# Shaping a nanobody against a GntR family regulator

Our target was a GntR family transcriptional regulator from Streptomyces, possibly just one domain of the full protein. The site was a patch of strands and neighbouring loops, where hydrophobic side chains lay beside positively charged ones.

Here is the target: MMSLDRDAMTPLYVQLANVLRERIRNGEVPVGRRLPSQAELEEETGGTVSRRTIKSALELLADEGLVQGVQGKGVFVMALPPAGTNG

And here is the starting nanobody: EVQLVESGGGLVQPGRSLTLSCAASGFPSDSPWTGWYRQAPGKQRELVAAIVGDKLRYIDSVRGRFTISRDNAKNSIYLQMNSLRPEDTALYYCARLGYSPELGEFILYWGQGTQVTVSS

Modelled complex:
Amino acid sequence: MMSLDRDAMTPLYVQLANVLRERIRNGEVPVGRRLPSQAELEEETGGTVSRRTIKSALELLADEGLVQGVQGKGVFVMALPPAGTNG
Amino acid sequence: EVQLVESGGGLVQPGRSLTLSCAASGFPSDSPWTGWYRQAPGKQRELVAAIVGDKLRYIDSVRGRFTISRDNAKNSIYLQMNSLRPEDTALYYCARLGYSPELGEFILYWGQGTQVTVSS
């Protein structure tokens, strides 16, 4: 279940990227496995975020080197994020 | 049966070179994603280099020192590692995106790894 806050200062696409990054970090989507599709992520949020928001979140993760889109096959987890601390 | 077998690891002095090989079987020769990962003791496994379609990708710490290549006729991929440093010490795994009939989707397959140790 995914809960995002439209009223927070953090943009929705950053919030979504943070959720997905933690799923990658904790092994919910292991390295080498496909992330849910944009349609599946949209459904998981109950339709509260647009596909544009989802695309922006995935691009943020790709810029961090965590995921890779493969044409016709989906977006795949390619690396773990650094071990992080929540302050 | 899908199989990836790495070879070419060993103990070398800093500044030396090694070439790693990975023989693949049970995969089509034109995999859309192929790469090398490494895992040092106590560290997370990290991507080192990849071939994505026709493009080569490297992490910053190995760019200019490592070269990934493939030979589709031999269904093999290689990692040329030059100017090796102690921090390159790790178990190196080749990885290849392939279709899993069991799961009904593409997944990344891994080999068992080959050890590279860089020490004086």

Residues are numbered sequentially along each chain, without an antibody numbering scheme. The target's strands presented Gln68, Val70, Lys73 and Phe76, while its loops supplied Val31, Gly32, Arg33, Arg34 and Met78.

In each round, a script made one mutation in the best nanobody so far, which I'll call the incumbent. Every structure and every effect on binding was computed, and none was measured.

## 1. Glutamate 105 to tyrosine

We began in CDR3, the binder's third recognition loop, where Glu105 formed salt bridges with the target's Arg33 and Arg34. With tyrosine there, predicted binding was greatly reduced. No reliable pose emerged, probably because a neutral ring could not replace the charge pairing.

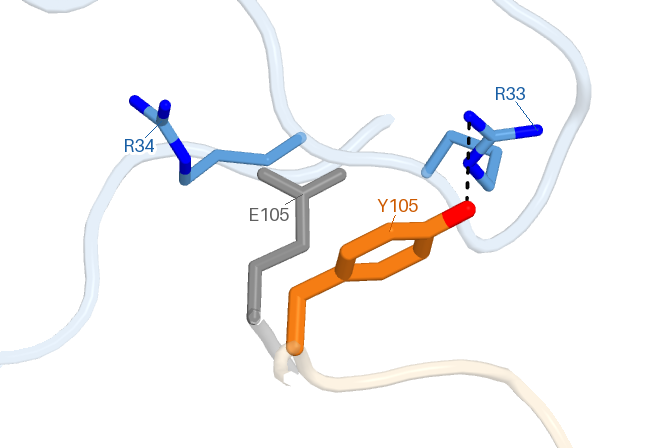
Glutamate 105 to tyrosine beside target Arg33 and Arg34, with the old side chain gray, the new one orange and target residues blue. Only one of the repeated predictions is pictured each time, with dashes for its possible hydrogen bonds; the text follows the consensus of the predictions, so the two can differ.

## 2. Tryptophan 33 to arginine

In CDR1, the binder's Trp33 rested against target Met78. The arginine variant was a far poorer predicted binder and could not be placed with confidence. A positive charge presumably suited this hydrophobic neighbour badly.

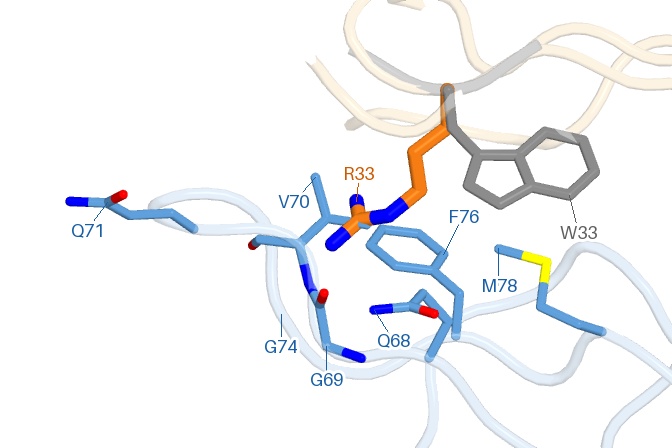
Tryptophan 33 to arginine, overlaid on the earlier pose near target Gln68, Val70, Phe76 and Met78.

## 3. Glutamate 105 to tryptophan

This round put tryptophan in place of the glutamate that paired with the two target arginines. Predicted binding was sharply reduced, and the pose was uncertain. Aromatic rings can stack against arginine, but that apparently offered no substitute for a negative charge.

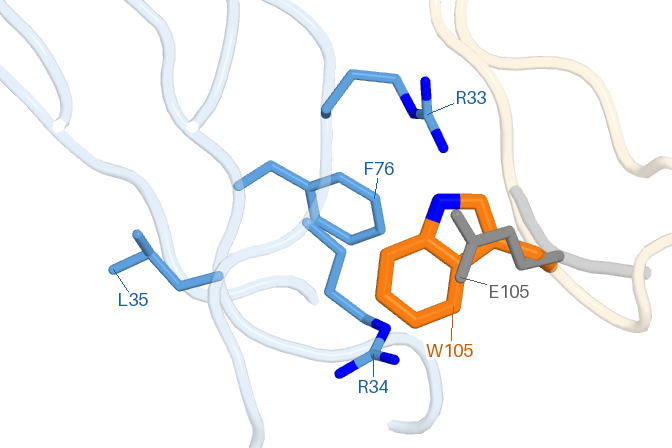
Glutamate 105 to tryptophan, overlaid on the earlier pose near target Arg33 and Arg34.

## 4. Glutamate 105 to serine

The same salt-bridging glutamate next became a small, polar serine. This made a poorer predicted binder, though the drop was smaller than with either ring. There was no dependable pose, but the pattern suggested that losing the charge was costly and that bulk added to the cost.

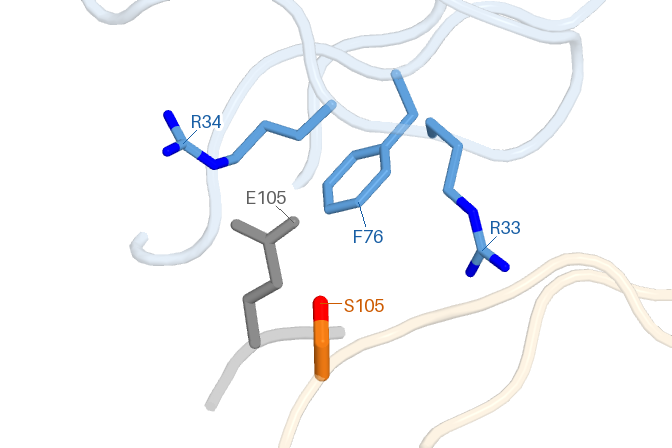
Glutamate 105 to serine, with target Arg33, Arg34 and Phe76.

## 5. Valine 52 to asparagine

Over in CDR2, Val52 lay against target Gln68. Asparagine left predicted binding greatly reduced, with no trustworthy arrangement of the complex. Although two amides can hydrogen-bond, the likely effect here was a loss of valine's packing with nothing to compensate.

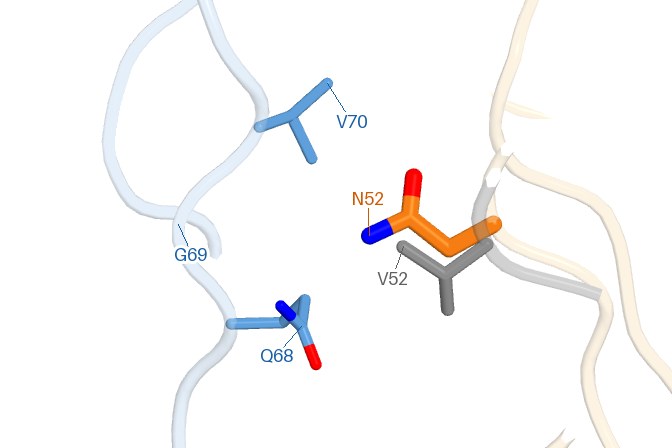
Valine 52 to asparagine, overlaid on the earlier pose near target Gln68, Gly69 and Val70.

## 6. Isoleucine 107 to tyrosine

Ile107, in CDR3, leaned on target Arg33. Exchanging it for tyrosine reduced predicted binding. The variant's placement was unclear; perhaps the larger ring fitted poorly against an arginine already engaged by the binder's Glu105.

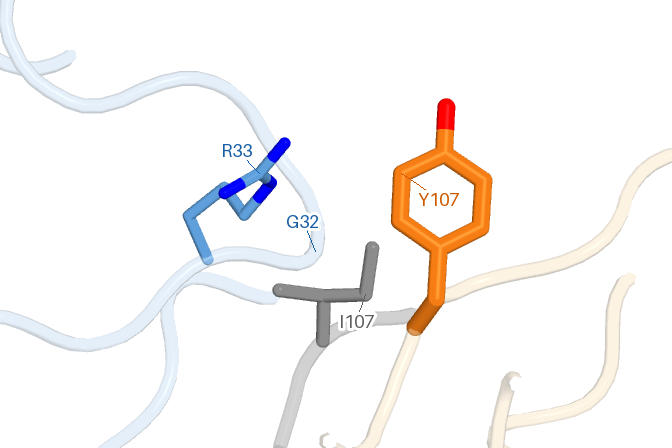
Isoleucine 107 to tyrosine, with target Gly32 and Arg33.

## 7. Phenylalanine 106 to glutamine

Next door, the binder's Phe106 touched target Lys73 and Phe76. The glutamine variant was a poorer predicted binder, without a settled pose. An amide probably could not match a ring's nonpolar contact with another ring and with lysine's hydrocarbon stem.

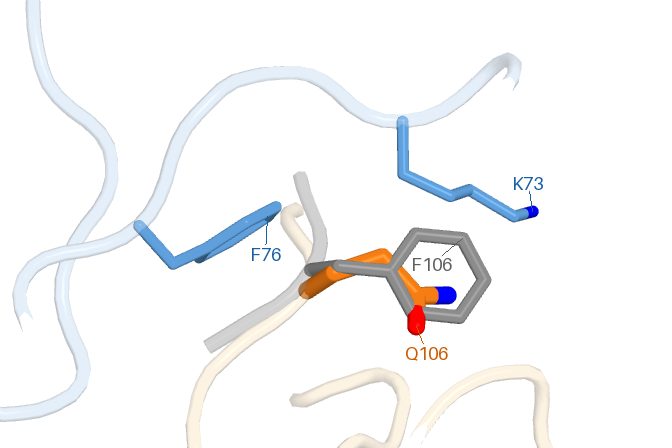
Phenylalanine 106 to glutamine, with target Lys73 and Phe76.

## 8. Leucine 108 to isoleucine

Leu108, in CDR3, sat against target Gly32, and their backbones shared a hydrogen bond. With isoleucine, predicted binding was improved, and this variant became the incumbent.

Ile108 kept both interactions and also reached target Met78. Elsewhere, the binder's Trp33, Leu47 and Leu97 gained contacts with target Val70, Met78 and Lys73, respectively. Isoleucine has the same atoms as leucine but branches closer to the backbone, so the benefit plausibly came from a shape that let the surfaces settle together.

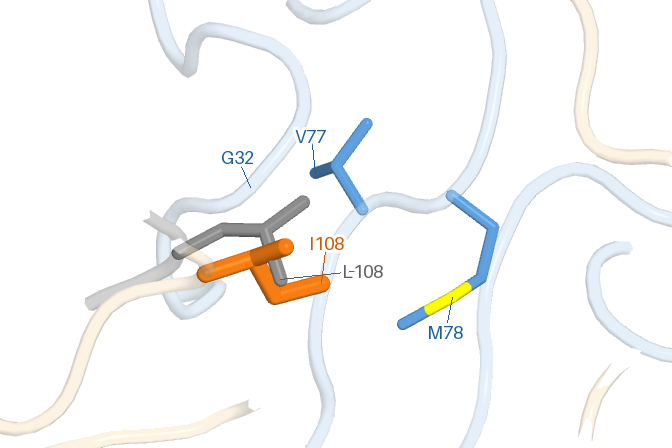
Leucine 108 to isoleucine, with target Gly32, Val77 and Met78.

## 9. Tryptophan 33 to leucine

The binder's Trp33 now touched both Val70 and Met78 on the target. Leucine gave a better predicted binder and was carried forward alongside Ile108.

Leu33 retained both partners, so the contacts alone did not explain the gain. Taken with the arginine result, it suggested a hydrophobic spot that accommodated a compact side chain more comfortably than a broad ring.

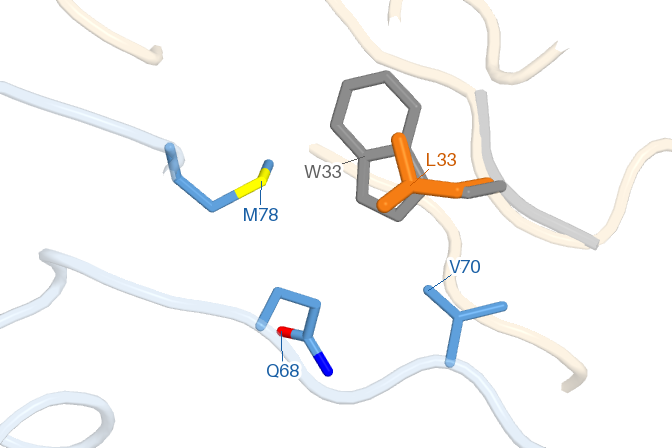
Tryptophan 33 to leucine, with target Gln68, Val70 and Met78.

## 10. Leucine 97 to lysine

Near the start of CDR3, Leu97 nestled among target Val70, Lys73 and Phe76. Predicted binding was greatly reduced with lysine, and no convincing pose was found. The mutation would probably have pushed a positive charge into a nonpolar patch, close to another lysine.

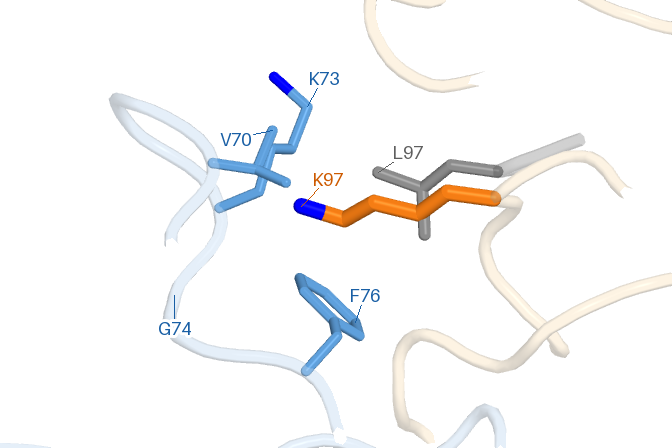
Leucine 97 to lysine, overlaid on the earlier pose near target Val70, Lys73 and Phe76.

## 11. Valine 52 to histidine

We returned to the binder's Val52, still resting on target Gln68. Histidine improved predicted binding and joined Leu33 and Ile108 in the incumbent.

His52 kept the packing against Gln68 and added a hydrogen bond to it. A flat ring with polar nitrogens can do both jobs, which may explain the gain. The surroundings changed too: binder Pro32 and Tyr37 picked up contacts with target Lys73 and Val31, respectively. Meanwhile, binder Arg57 lost a hydrogen bond to target Gln68, Leu97 lost touch with target Lys73, and Ile108 with target Met78.

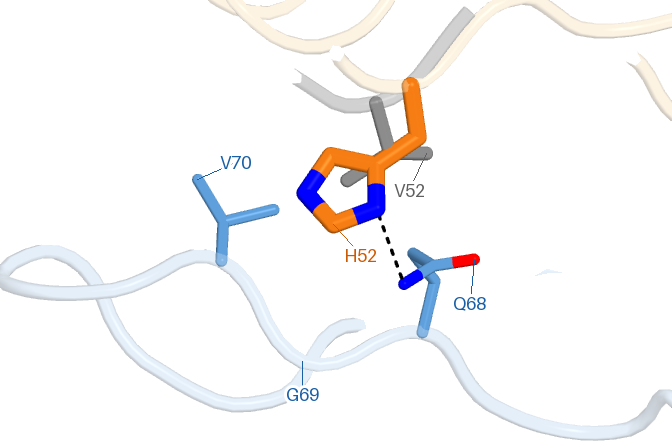
Valine 52 to histidine, with target Gln68, Gly69 and Val70.

## 12. Histidine 52 to glutamine

Glutamine then replaced the histidine that packed against and hydrogen-bonded to target Gln68. The result was a much poorer predicted binder. Gln52 gave up both interactions and bonded to the backbone of target Gly69. As with asparagine, polarity alone seemed insufficient; what valine and histidine shared was packing against Gln68.

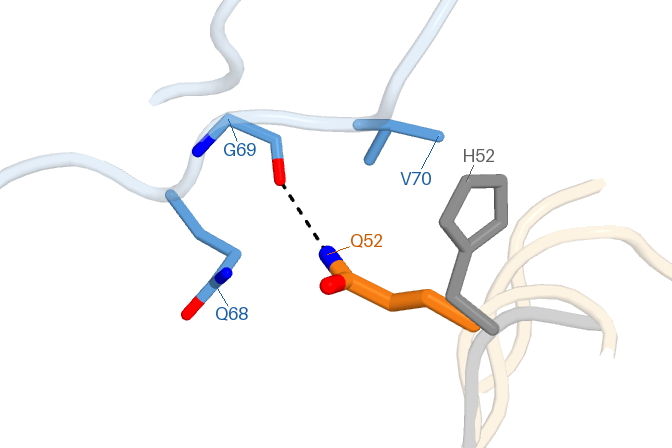
Histidine 52 to glutamine near target Gln68, Gly69 and Val70, with the earlier binder overlaid on the new pose.

## 13. Isoleucine 108 to serine

The binder's Ile108 met target Gly32 through packing and a backbone hydrogen bond. Serine sharply reduced predicted binding and left the pose in doubt. It has the same backbone groups, so the hydrophobic side chain probably helped hold them in position.

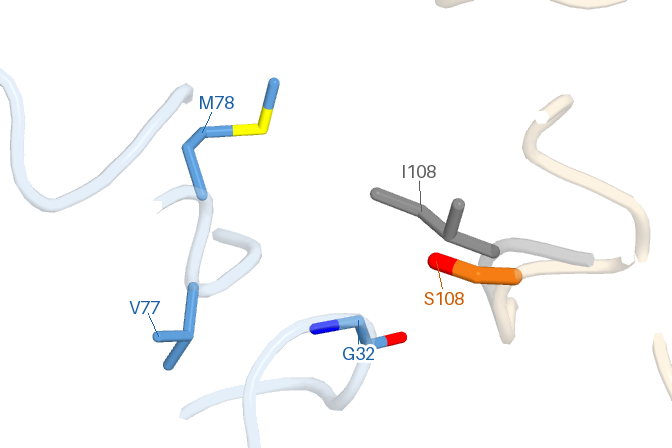
Isoleucine 108 to serine, overlaid on the earlier pose near target Gly32, Val77 and Met78.

## 14. Phenylalanine 106 to glutamine

This mutation came up again in the updated incumbent, where Phe106 still contacted target Lys73 and Phe76. This time it made a far poorer predicted binder, again lacking a reliable pose. The mutations adopted elsewhere had apparently not made the ring dispensable.

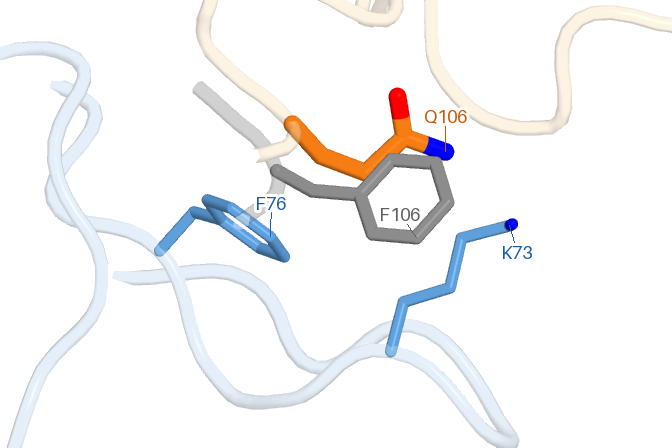
Phenylalanine 106 to glutamine, beside target Lys73 and Phe76.

## 15. Phenylalanine 106 to aspartate

Now a negative charge replaced that ring beside target Lys73 and Phe76. Predicted binding was greatly reduced.

Yet Asp106 touched both residues and even formed a salt bridge with Lys73. In the binder's framework, Tyr37 traded its contact with target Val31 and its hydrogen bond to the Met78 backbone for packing on Met78, while Gln44 reached target Pro81 and Pro82. The new salt bridge apparently could not make up for the missing ring and this rearrangement.

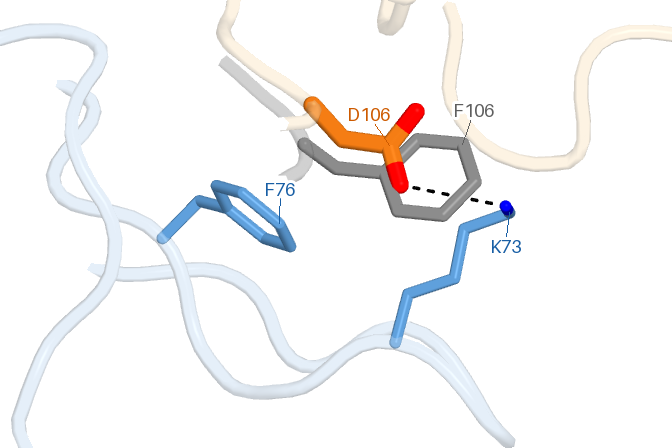
Phenylalanine 106 to aspartate, with target Lys73 and Phe76.

## 16. Isoleucine 107 to tyrosine

The binder's Ile107, still lying against target Arg33, was again changed to tyrosine. In this background it gave a much poorer predicted binder. With no credible pose to inspect, an awkward fit for the ring remained only a guess.

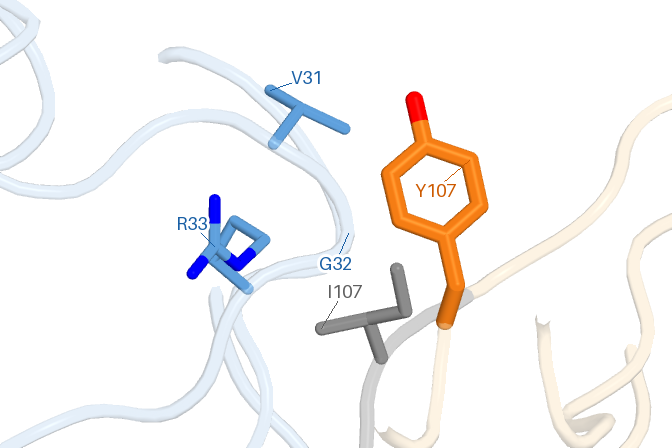
Isoleucine 107 to tyrosine, with target Val31, Gly32 and Arg33.

## 17. Leucine 97 to proline

In the incumbent, Leu97 spanned target Val70 and Phe76. With proline, predicted binding was steeply reduced.

Pro97 kept only Val70, and the nanobody shifted. Its CDR1 lost contacts with target Gln68, Val70 and Lys73, while new ones appeared elsewhere, including a salt bridge from binder Lys55 to target Glu59. Proline's short reach and constrained backbone probably changed how the loops sat on the strands.

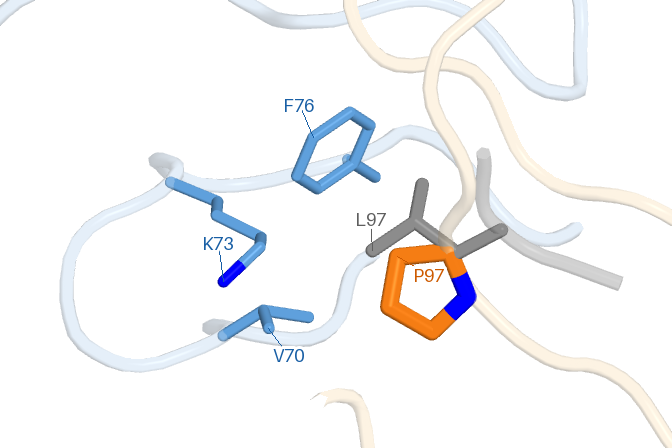
Leucine 97 to proline, with target Val70, Lys73 and Phe76.

## 18. Isoleucine 108 to alanine

Here Ile108, the backbone partner of target Gly32, became alanine. This was a far poorer predicted binder whose position could not be pinned down. Since alanine is nonpolar, the serine result probably reflected lost bulk as well.

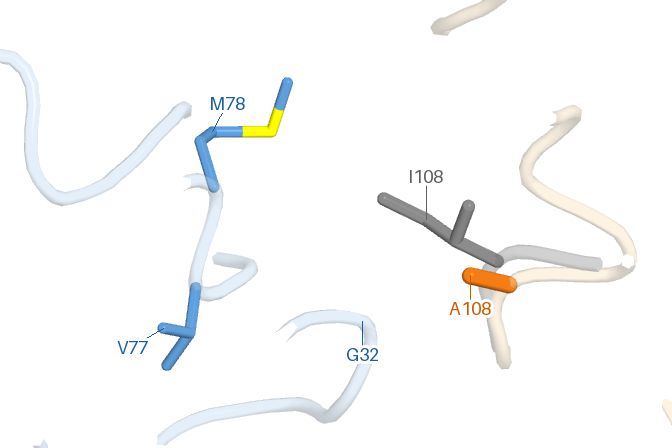
Isoleucine 108 to alanine, overlaid on the earlier pose near target Gly32, Val77 and Met78.

## 19. Leucine 97 to tryptophan

Tryptophan took the place of Leu97, which packed against target Val70 and Phe76. Predicted binding was greatly reduced, and the geometry was unresolved. The double ring was likely too large, suggesting that size mattered here along with hydrophobicity.

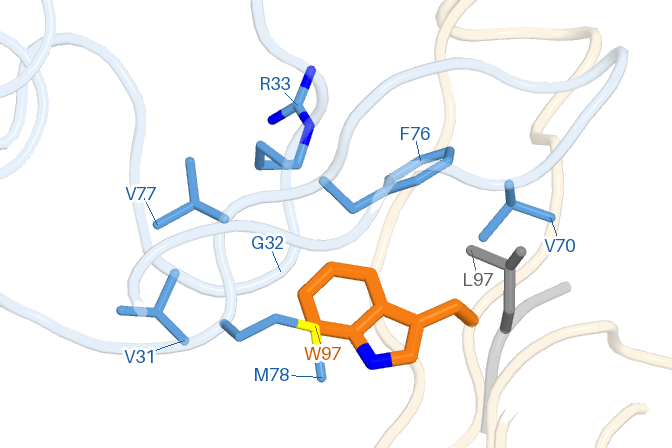
Leucine 97 to tryptophan, overlaid on the earlier pose near target Val70, Phe76 and Met78.

## What this target wants from a binder

The best design was the incumbent from round 11: EVQLVESGGGLVQPGRSLTLSCAASGFPSDSPLTGWYRQAPGKQRELVAAIHGDKLRYIDSVRGRFTISRDNAKNSIYLQMNSLRPEDTALYYCARLGYSPELGEFIIYWGQGTQVTVSS

It combined leucine 108 to isoleucine, tryptophan 33 to leucine and valine 52 to histidine. It was a far better predicted binder than the start, with a confidently modelled interface.

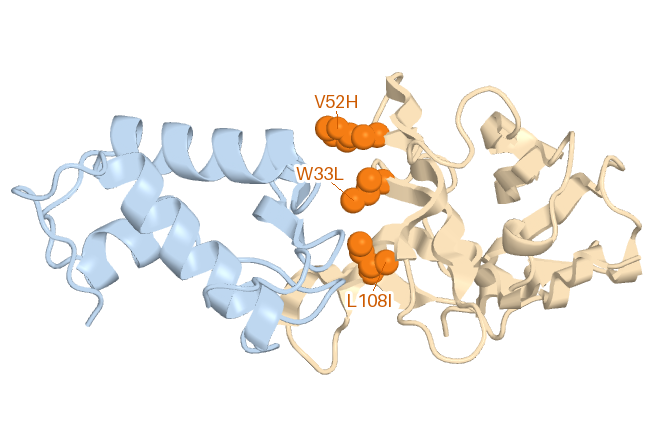
The whole final complex, with the target pale blue, the binder pale orange and side chains that differ from the start as orange spheres.

So what should we take away? At the target's loops, the predictions favored glutamate at binder position 105, paired with target Arg33 and Arg34, and isoleucines at 107 and 108, against target Arg33 and Gly32. The framework's Tyr37 and Trp110 covered target Val31, though neither was varied.

Across the strands, they favored leucines at binder positions 33 and 97 for the hydrophobic surface running from target Val70 and Phe76 to Met78. They also preferred phenylalanine at 106, against target Lys73 and Phe76, and histidine at 52, which both packed against and hydrogen-bonded to target Gln68.

The predictions argued against removing the charge at binder position 105, introducing charge at 33, 97 or 106, and using amides at 52 or 106. They likewise disfavored shrinking 108, placing proline at 97, or putting large rings at 97 or 107.